The target is Replication factor A protein 3 from Ascomycota.

Target sequence: MDKPTPRINVSLCEQFVDQTVRMIVKVKKLKGDTALVDSCGLIEVHLNRDSNFIEGNAFEIIGKINPDLSVNVLTAINFGKDIDFEAVNLVVQVSHKYHELFY

Starting nanobody, numbered sequentially like the target: ELQLVESGGGLVQAGGSLTVSCAASGDISRIKAMGWSRQAPGKERELVAEITTFGFTEYADTVKGRFTISRDNAKNTLYLQMNSLKPEDTAMYYCAAKVIGSGPWKFSHWGQGTQVTVSG

This is the structural model for those sequences.
């Protein structure tokens, strides 16, 4: 049975170490092959060479959580500037509160 | 346990420069970010500068261009280089850290502070 990739935010990262997750993040700063992003908290990510992060935009990332709580980004999709992060965070909370329905 | 110890404070004339340092020891592997906050008498503590593990920095507008935060990972030491000091920079300067496991991205560990006094 296929398990869906869990959608999390930074508040849940410690529970998903060494797992691949989905996150909707806002790009705060870029530095070389790394970025600082926000998803109910700040987290640092390692970008792959094809990532096209834009400061100020929301992205959906799929990535693996490292033990130091950085994220190795596998894929990223640009969602533009008009993402309602309050709604995204509510979806994350609901999906984990009703765990048996989603995992 | 993570410990933070500041040093390097002192009296300096307006327009001068000073570097304050913060030595981190103990459980340093959990540090996600370090920073400096300051508190002048009768005022609220304010964030001065912050640096993350990957080297992303933030500065208060009141110090931008004059102060530089840096971190020497080999020595586990945080620095604040303060140039063009003004009397309004007079405050107790506190080193702080954000660590894994202390909740969403807030400073959870603090040093005792080092006094910086700018006369002028």
């Amino acid at each position: 049975m296929d398990k869906p990739t869990p959608r999390i935010n930074v508040s849940l990262c410690e529970q998903f170490v060494d797992q691949t997750v989905r996150m909707i993040v806002k790009v705060k700063k870029l530095k070389g092959d790394t970025a600082l992003v926000d998803s109910c908290g700040l987290i640092e990510v390692h970008l792959n060479r094809d990532s096209n992060f834009i400061e100020g935009n929301a992205f959906e990332i799929i990535g693996k959580i490292n033990p130091d709580l950085s994220v190795n980004v596998l894929t990223a999709i640009n969602f533009g500037k008009d993402i309602d992060f309050e709604a995204v965070n509510l979806v994350v909370q609901v999906s984990h509160k009703y765990h048996e329905l989603f995992y | 346990e993570l410990q933070l110890v500041e040093s390097g404070g002192g009296l300096v004339q307006a327009g001068g420069s000073l570097t304050v340092s913060c030595a981190a020891s103990g459980d340093i592997s959990r540090i996600k970010a370090m920073g400096w906050s300051r508190q002048a008498p009768g005022k609220e503590r304010e964030l001065v500068a912050e640096i993350t593990t990957f080297g992303f920095t933030e500065y208060a507008d009141t110090v931008k261009g004059r102060f530089t935060i840096s971190r020497d990972n080999a020595k586990n030491t945080l620095y604040l280089q303060m140039n063009s000091l003004k009397p309004e920079d007079t405050a107790m300067y506190y080193c702080a850290a954000k660590v894994i496991g202390s909740g969403p991205w807030k400073f959870s560990h603090w040093g005792q502070g080092t006094q910086v006094t700018v006369s002028g």

All structures and outcomes here are computed predictions, not measurements.

What happens with W105P in the nanobody's CDR3 loop? W105 rests against the target's G41 and L42 and hydrogen bonds to the L42 backbone. The predicted effect is about neutral, so the starting design remains the parent sequence, the best so far and the basis for the next step. Proline only grazes target G41, suggesting that the tryptophan's contacts are dispensable here.

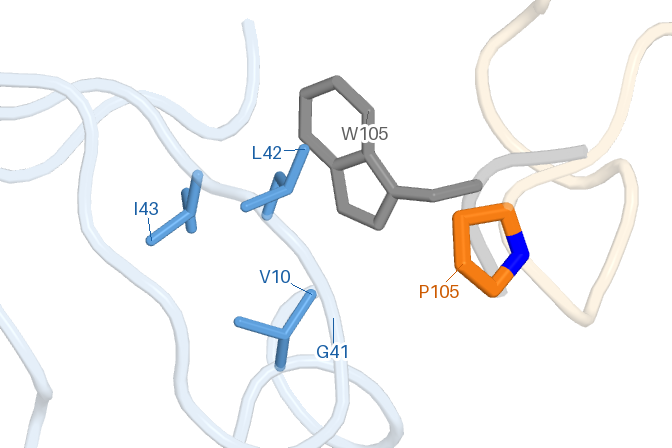
W105P, with the old side chain in gray, the new one in orange, and target V10, G41, L42 and I43 in blue. Dashes in these pictures mark polar contacts in a single prediction; the text goes by what most predictions agree on, which may be fewer bonds.

How does T57Y fare in CDR2? T57 hydrogen bonds to target K29 through its backbone. The variant is far inferior by the score and cannot be placed reliably on the target. Tyrosine could in principle make the same backbone bond, so the contacts do not explain the loss.

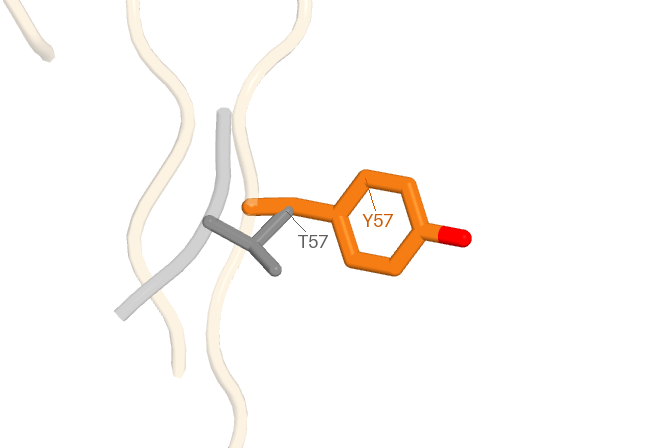
T57Y, with no target residue near enough to be drawn.

What about F54V together with W105S? F54 lies against target T34, E44, V45, H46 and S70, with backbone hydrogen bonds to K31 and E44, while W105 meets target G41 and L42. The predicted effect is strongly negative, and no clear binding mode emerges. Valine may be too short to cover this patch, though the step does not separate the replacements.

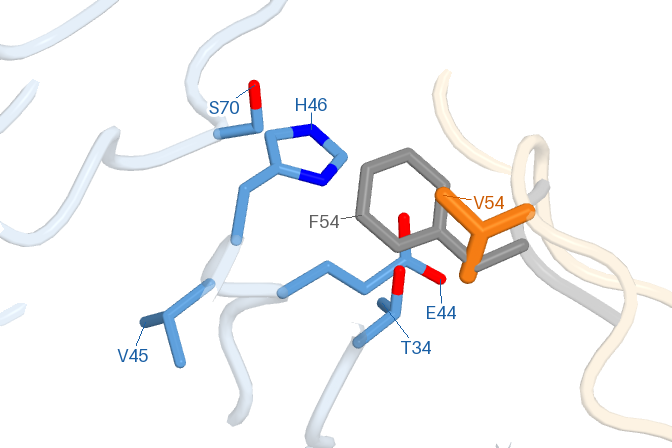
F54V beside target T34, E44, V45, H46 and S70.

And if W105S is paired with G55D? G55 sits at the fringe of target K31 and E44, and W105 again starts against target G41 and L42. This pair is inferior by the score, with an uncertain placement. Aspartate could repel target E44 or strain a turn that suits glycine, but the serine may also contribute.

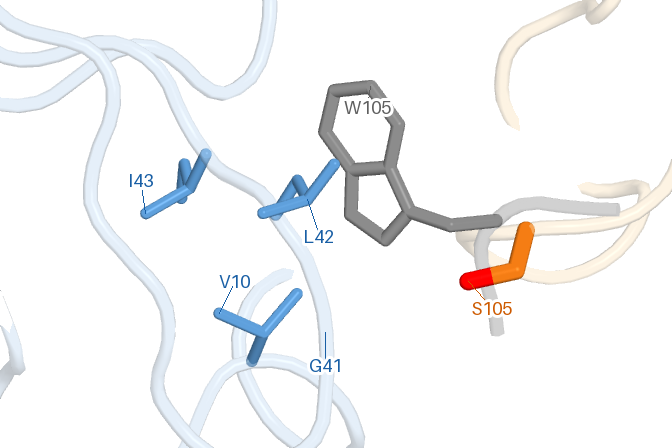
W105S near target V10, G41, L42 and I43.

What does adding a hydroxyl through F56Y do? F56 nestles among the target's strand residues K29, L30, K31, T34, A35, L36 and E44. The predicted effect is sharply negative, leaving no dependable model of the complex. A plausible reason is that this snug site offers the hydroxyl neither room nor a hydrogen bond partner.

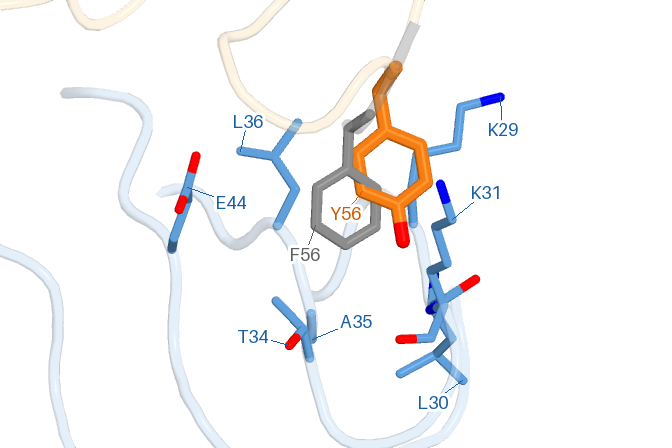
F56Y among target K29, L30, K31, T34, A35, L36 and E44.

How does the interface respond to F54E? The binder's ring covers target T34, E44, V45, H46 and S70. By the score, glutamate is far inferior, and its contacts cannot be assigned. It probably gives up nonpolar packing while bringing a negative charge close to target E44.

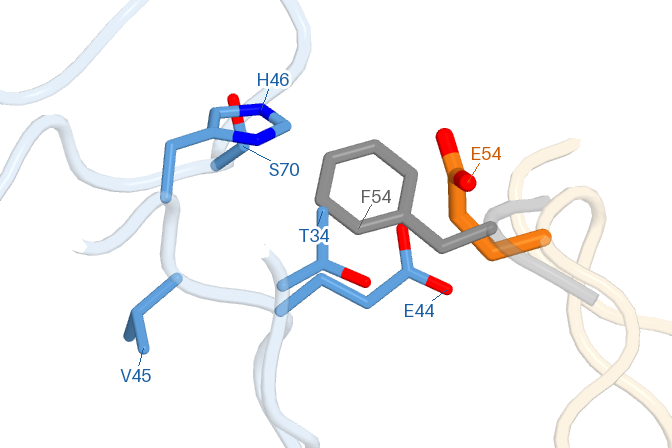
F54E with target T34, E44, V45, H46 and S70.

What comes of combining E58L with W105P? E58 forms a salt bridge with target K29, and W105 leans on target G41 and L42. The predicted effect is positive, and both replacements enter the parent sequence.

L58 fits against target K29 and L36, and P105 against target V10 and G41. Binder K32 and T52 gain packing with target L69 and E44 respectively, while F54 loses touch with target V45. Since W105P alone is neutral, E58L is the likelier source of the gain. Covering a leucine and the hydrocarbon stem of a lysine may be worth more than a salt bridge that competes with water.

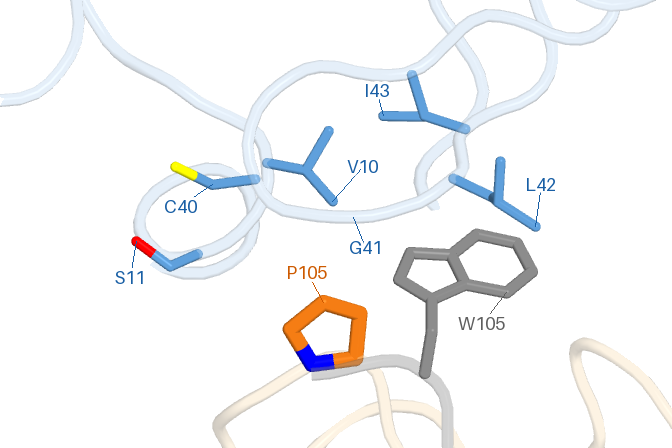
W105P alongside target V10, S11, C40, G41, L42 and I43.

Where does F56L lead? F56 still occupies the site lined by target K29 to K31, T34 to L36, and E44. The result is far inferior by the score, with no trustworthy arrangement of the two proteins. Leucine is also nonpolar, so this result and F56Y together suggest that the site needs phenylalanine's particular size and flat shape.

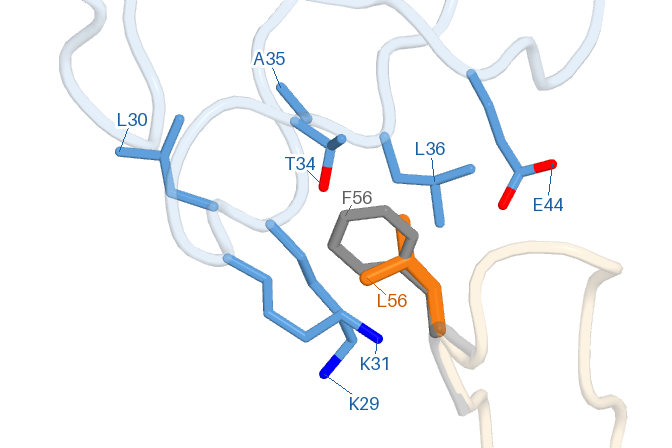
F56L laid onto the parent's pose, with target K29 to K31, T34 to L36, and E44.

What do I100Y and S102I do in CDR3? I100 contacts target D68 and L69, whereas S102 only brushes target E14. Their predicted effect is strongly negative, and the interface is unresolved. Both side chains grow and may crowd the loop, but neither can be blamed individually.

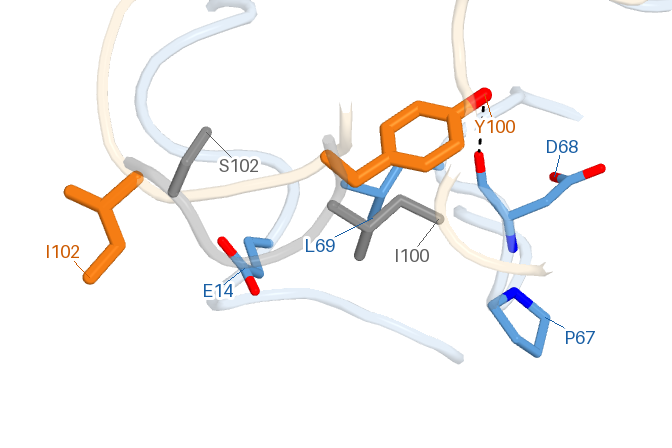
I100Y and S102I near target E14, P67, D68 and L69.

How about F54L with L58R? F54 sits on target T34, E44, H46 and S70, and L58 on target K29 and L36. The score puts this variant far below the parent sequence, and its position on the target is unclear. Arginine may repel target K29, while leucine may cover less surface than the ring it replaces.

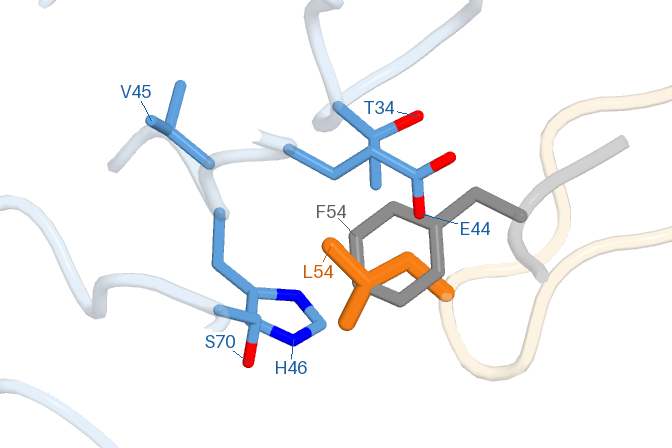
F54L facing target T34, E44, V45, H46 and S70.

What follows from T52D? T52 both touches target E44 and hydrogen bonds to it. A large negative effect is predicted, without a reliable structure. The likely cause is that a hydroxyl able to donate a hydrogen bond becomes a carboxylate facing another carboxylate.

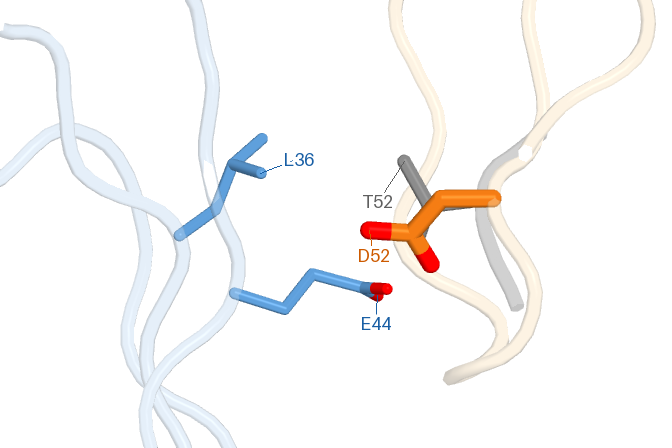
T52D laid onto the parent's pose, beside target L36 and E44.

What if two glycines gain side chains, through G101Y and G103K? The G101 backbone hydrogen bonds to target E14, which G103 only skims. The pair proves far inferior by the score, and no convincing complex is predicted. The loop may need glycine's small size or flexibility at one or both positions to approach the target's helix.

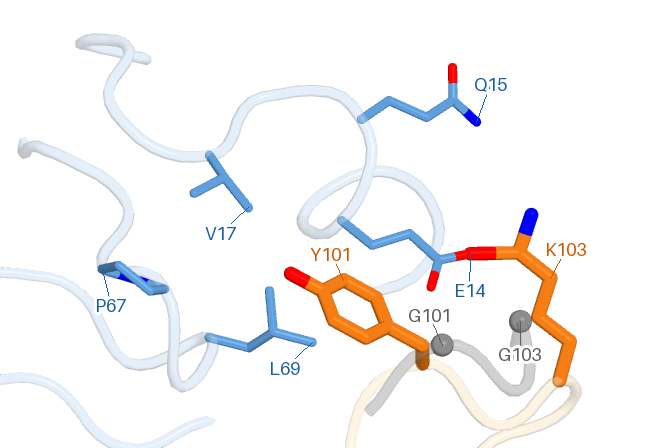
G101Y and G103K with target E14, Q15, V17, P67 and L69.

Does removing a methyl group with T53S matter? T53 makes only marginal contact with target E44. The variant is superior by the score and becomes the parent sequence. S53 now hydrogen bonds to target E44, and binder P105 picks up contact with target S11. Without the methyl, the hydroxyl can presumably turn more freely toward the carboxylate.

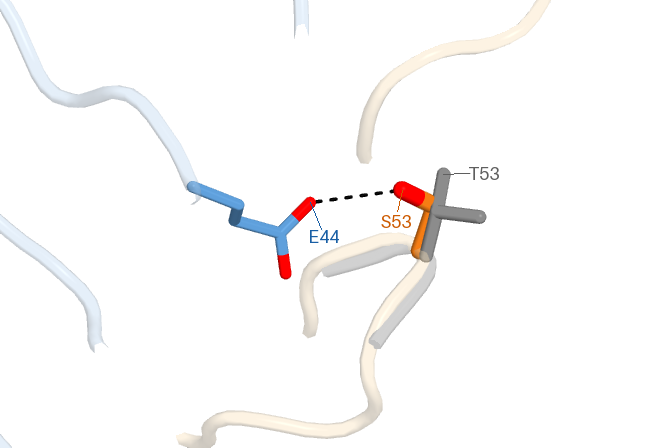
T53S next to target E44.

What is the effect of F54N plus F56A? F54 covers target T34, E44, H46 and S70, and F56 fills the neighboring site around target K29, K31 and L36. The predicted effect is heavily negative, with no credible docking arrangement. Losing both rings probably strips away much of the interface's nonpolar core.

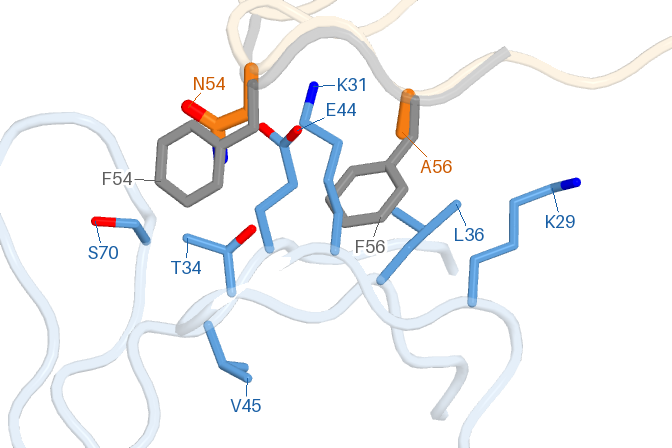
F54N and F56A laid onto the parent's pose, with target K29, K31, T34, L36, E44, V45 and S70.

How does F54L do by itself? F54 touches target T34, E44, H46 and S70, and its backbone bonds to target K31 and E44. Leucine is inferior by the score. It keeps both backbone bonds and most of the packing but no longer reaches target S70, and binder P105 loses target S11. The ring's extra reach appears useful. The steeper fall when L58R accompanies F54L hints that arginine does harm of its own, although the parent sequences differ.

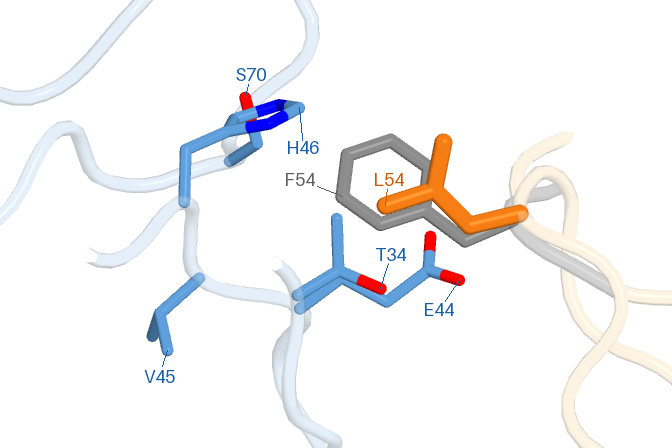
F54L against target T34, E44, V45, H46 and S70.

And F54L accompanied by P105W? F54 starts with the same contacts, while P105 lies against target V10 and S11. The score is essentially level, and the parent sequence stays as it is. L54 lacks the contact with target S70 and the backbone bond to target K31. W105 keeps proline's partners, and binder P104 now meets target E14 and L69. Compared with the previous step, tryptophan seems to offset the cost of leucine, perhaps by shifting CDR3.

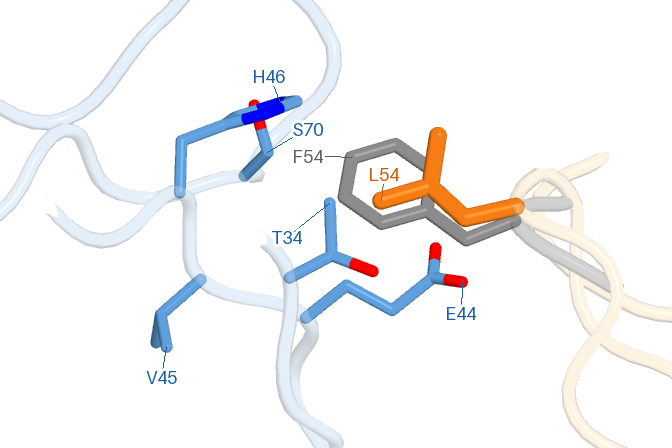
F54L amid target T34, E44, V45, H46 and S70.

What happens when P104V comes with P105W? P104 has no persistent target contact, and P105 touches target V10 and S11. The predicted effect is positive, so both are carried into the parent sequence. V104 settles against target L69, and W105 against target S11. Valine offers the target's leucine a nonpolar partner, and removing consecutive prolines may let the loop relax, but this step cannot divide the credit.

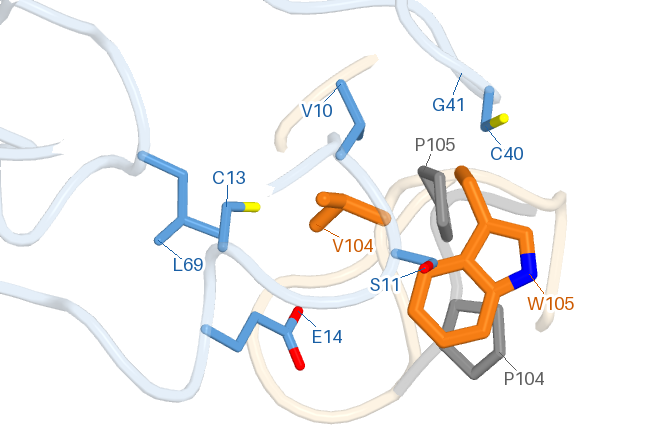
P104V and P105W with target V10, S11, C13, E14, C40, G41 and L69.

How do S53T and F56Y perform together? S53 hydrogen bonds to target E44, and F56 is tucked against the target strands bearing K29 and L36. The combination is far inferior by the score, and its geometry is uncertain. Both replacements may contribute, since one reverses a favorable change and the other repeats an unfavorable one.

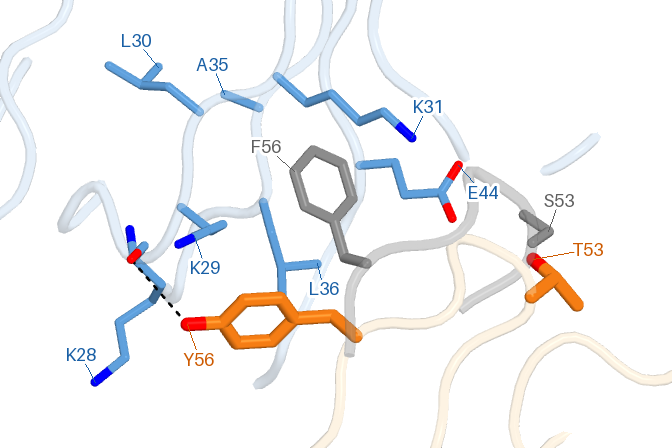
S53T and F56Y near target K28 to K31, A35, L36 and E44.

What results from E50S with G101H? E50 scarcely reaches target L42, and G101 makes its backbone bond to target E14. The predicted effect is strongly negative, with no well-defined interface. As with G101Y, a bulky side chain could disturb that bond, but neither replacement is tested alone.

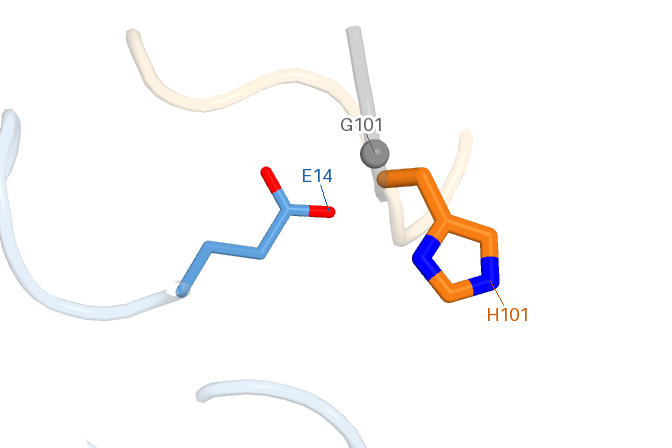
G101H beside target E14.

The best design overall is the one produced by P104V and P105W. It differs from the start by T53S, E58L and P104V, with position 105 back to tryptophan. It is far superior to the start by the score, and its interface is predicted with confidence.

Final sequence: ELQLVESGGGLVQAGGSLTVSCAASGDISRIKAMGWSRQAPGKERELVAEITSFGFTLYADTVKGRFTISRDNAKNTLYLQMNSLKPEDTAMYYCAAKVIGSGVWKFSHWGQGTQVTVSG

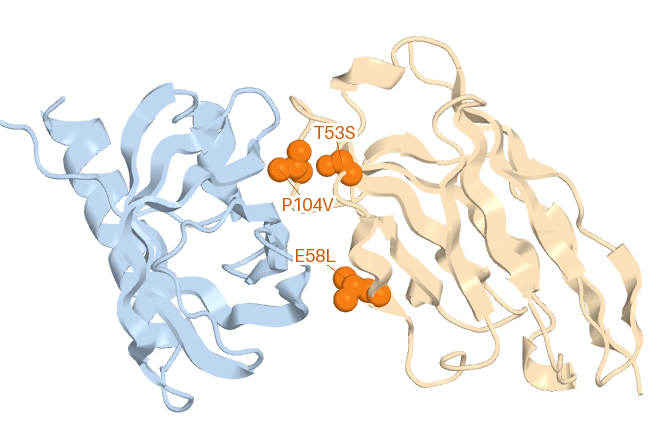
The final complex, with the target in pale blue, the binder in pale orange, and side chains that differ from the start as orange spheres.

The predictions favor a binder that grips the target's strands with CDR2. Phenylalanine is preferred at binder positions 54 and 56, and 56 accepts neither tyrosine nor leucine. Small hydroxyl side chains, T52 and S53, hydrogen bond to target E44. In the final model, binder K32 adds a salt bridge to that glutamate and a hydrogen bond to the backbone of target D68. At binder position 58, leucine suits the surface formed by target K29 and L36.

In CDR3, the favored arrangement sets nonpolar I100 and V104 against target L69 and keeps G101 bonded through its backbone to target E14. Position 105 is more forgiving, taking tryptophan or proline depending on context. The predictions argue against acidic side chains near target E44, smaller replacements for either CDR2 phenylalanine, and tyrosine at binder position 57. On the weaker evidence of paired replacements, they also discourage arginine at 58 and added bulk across binder positions 100 to 103.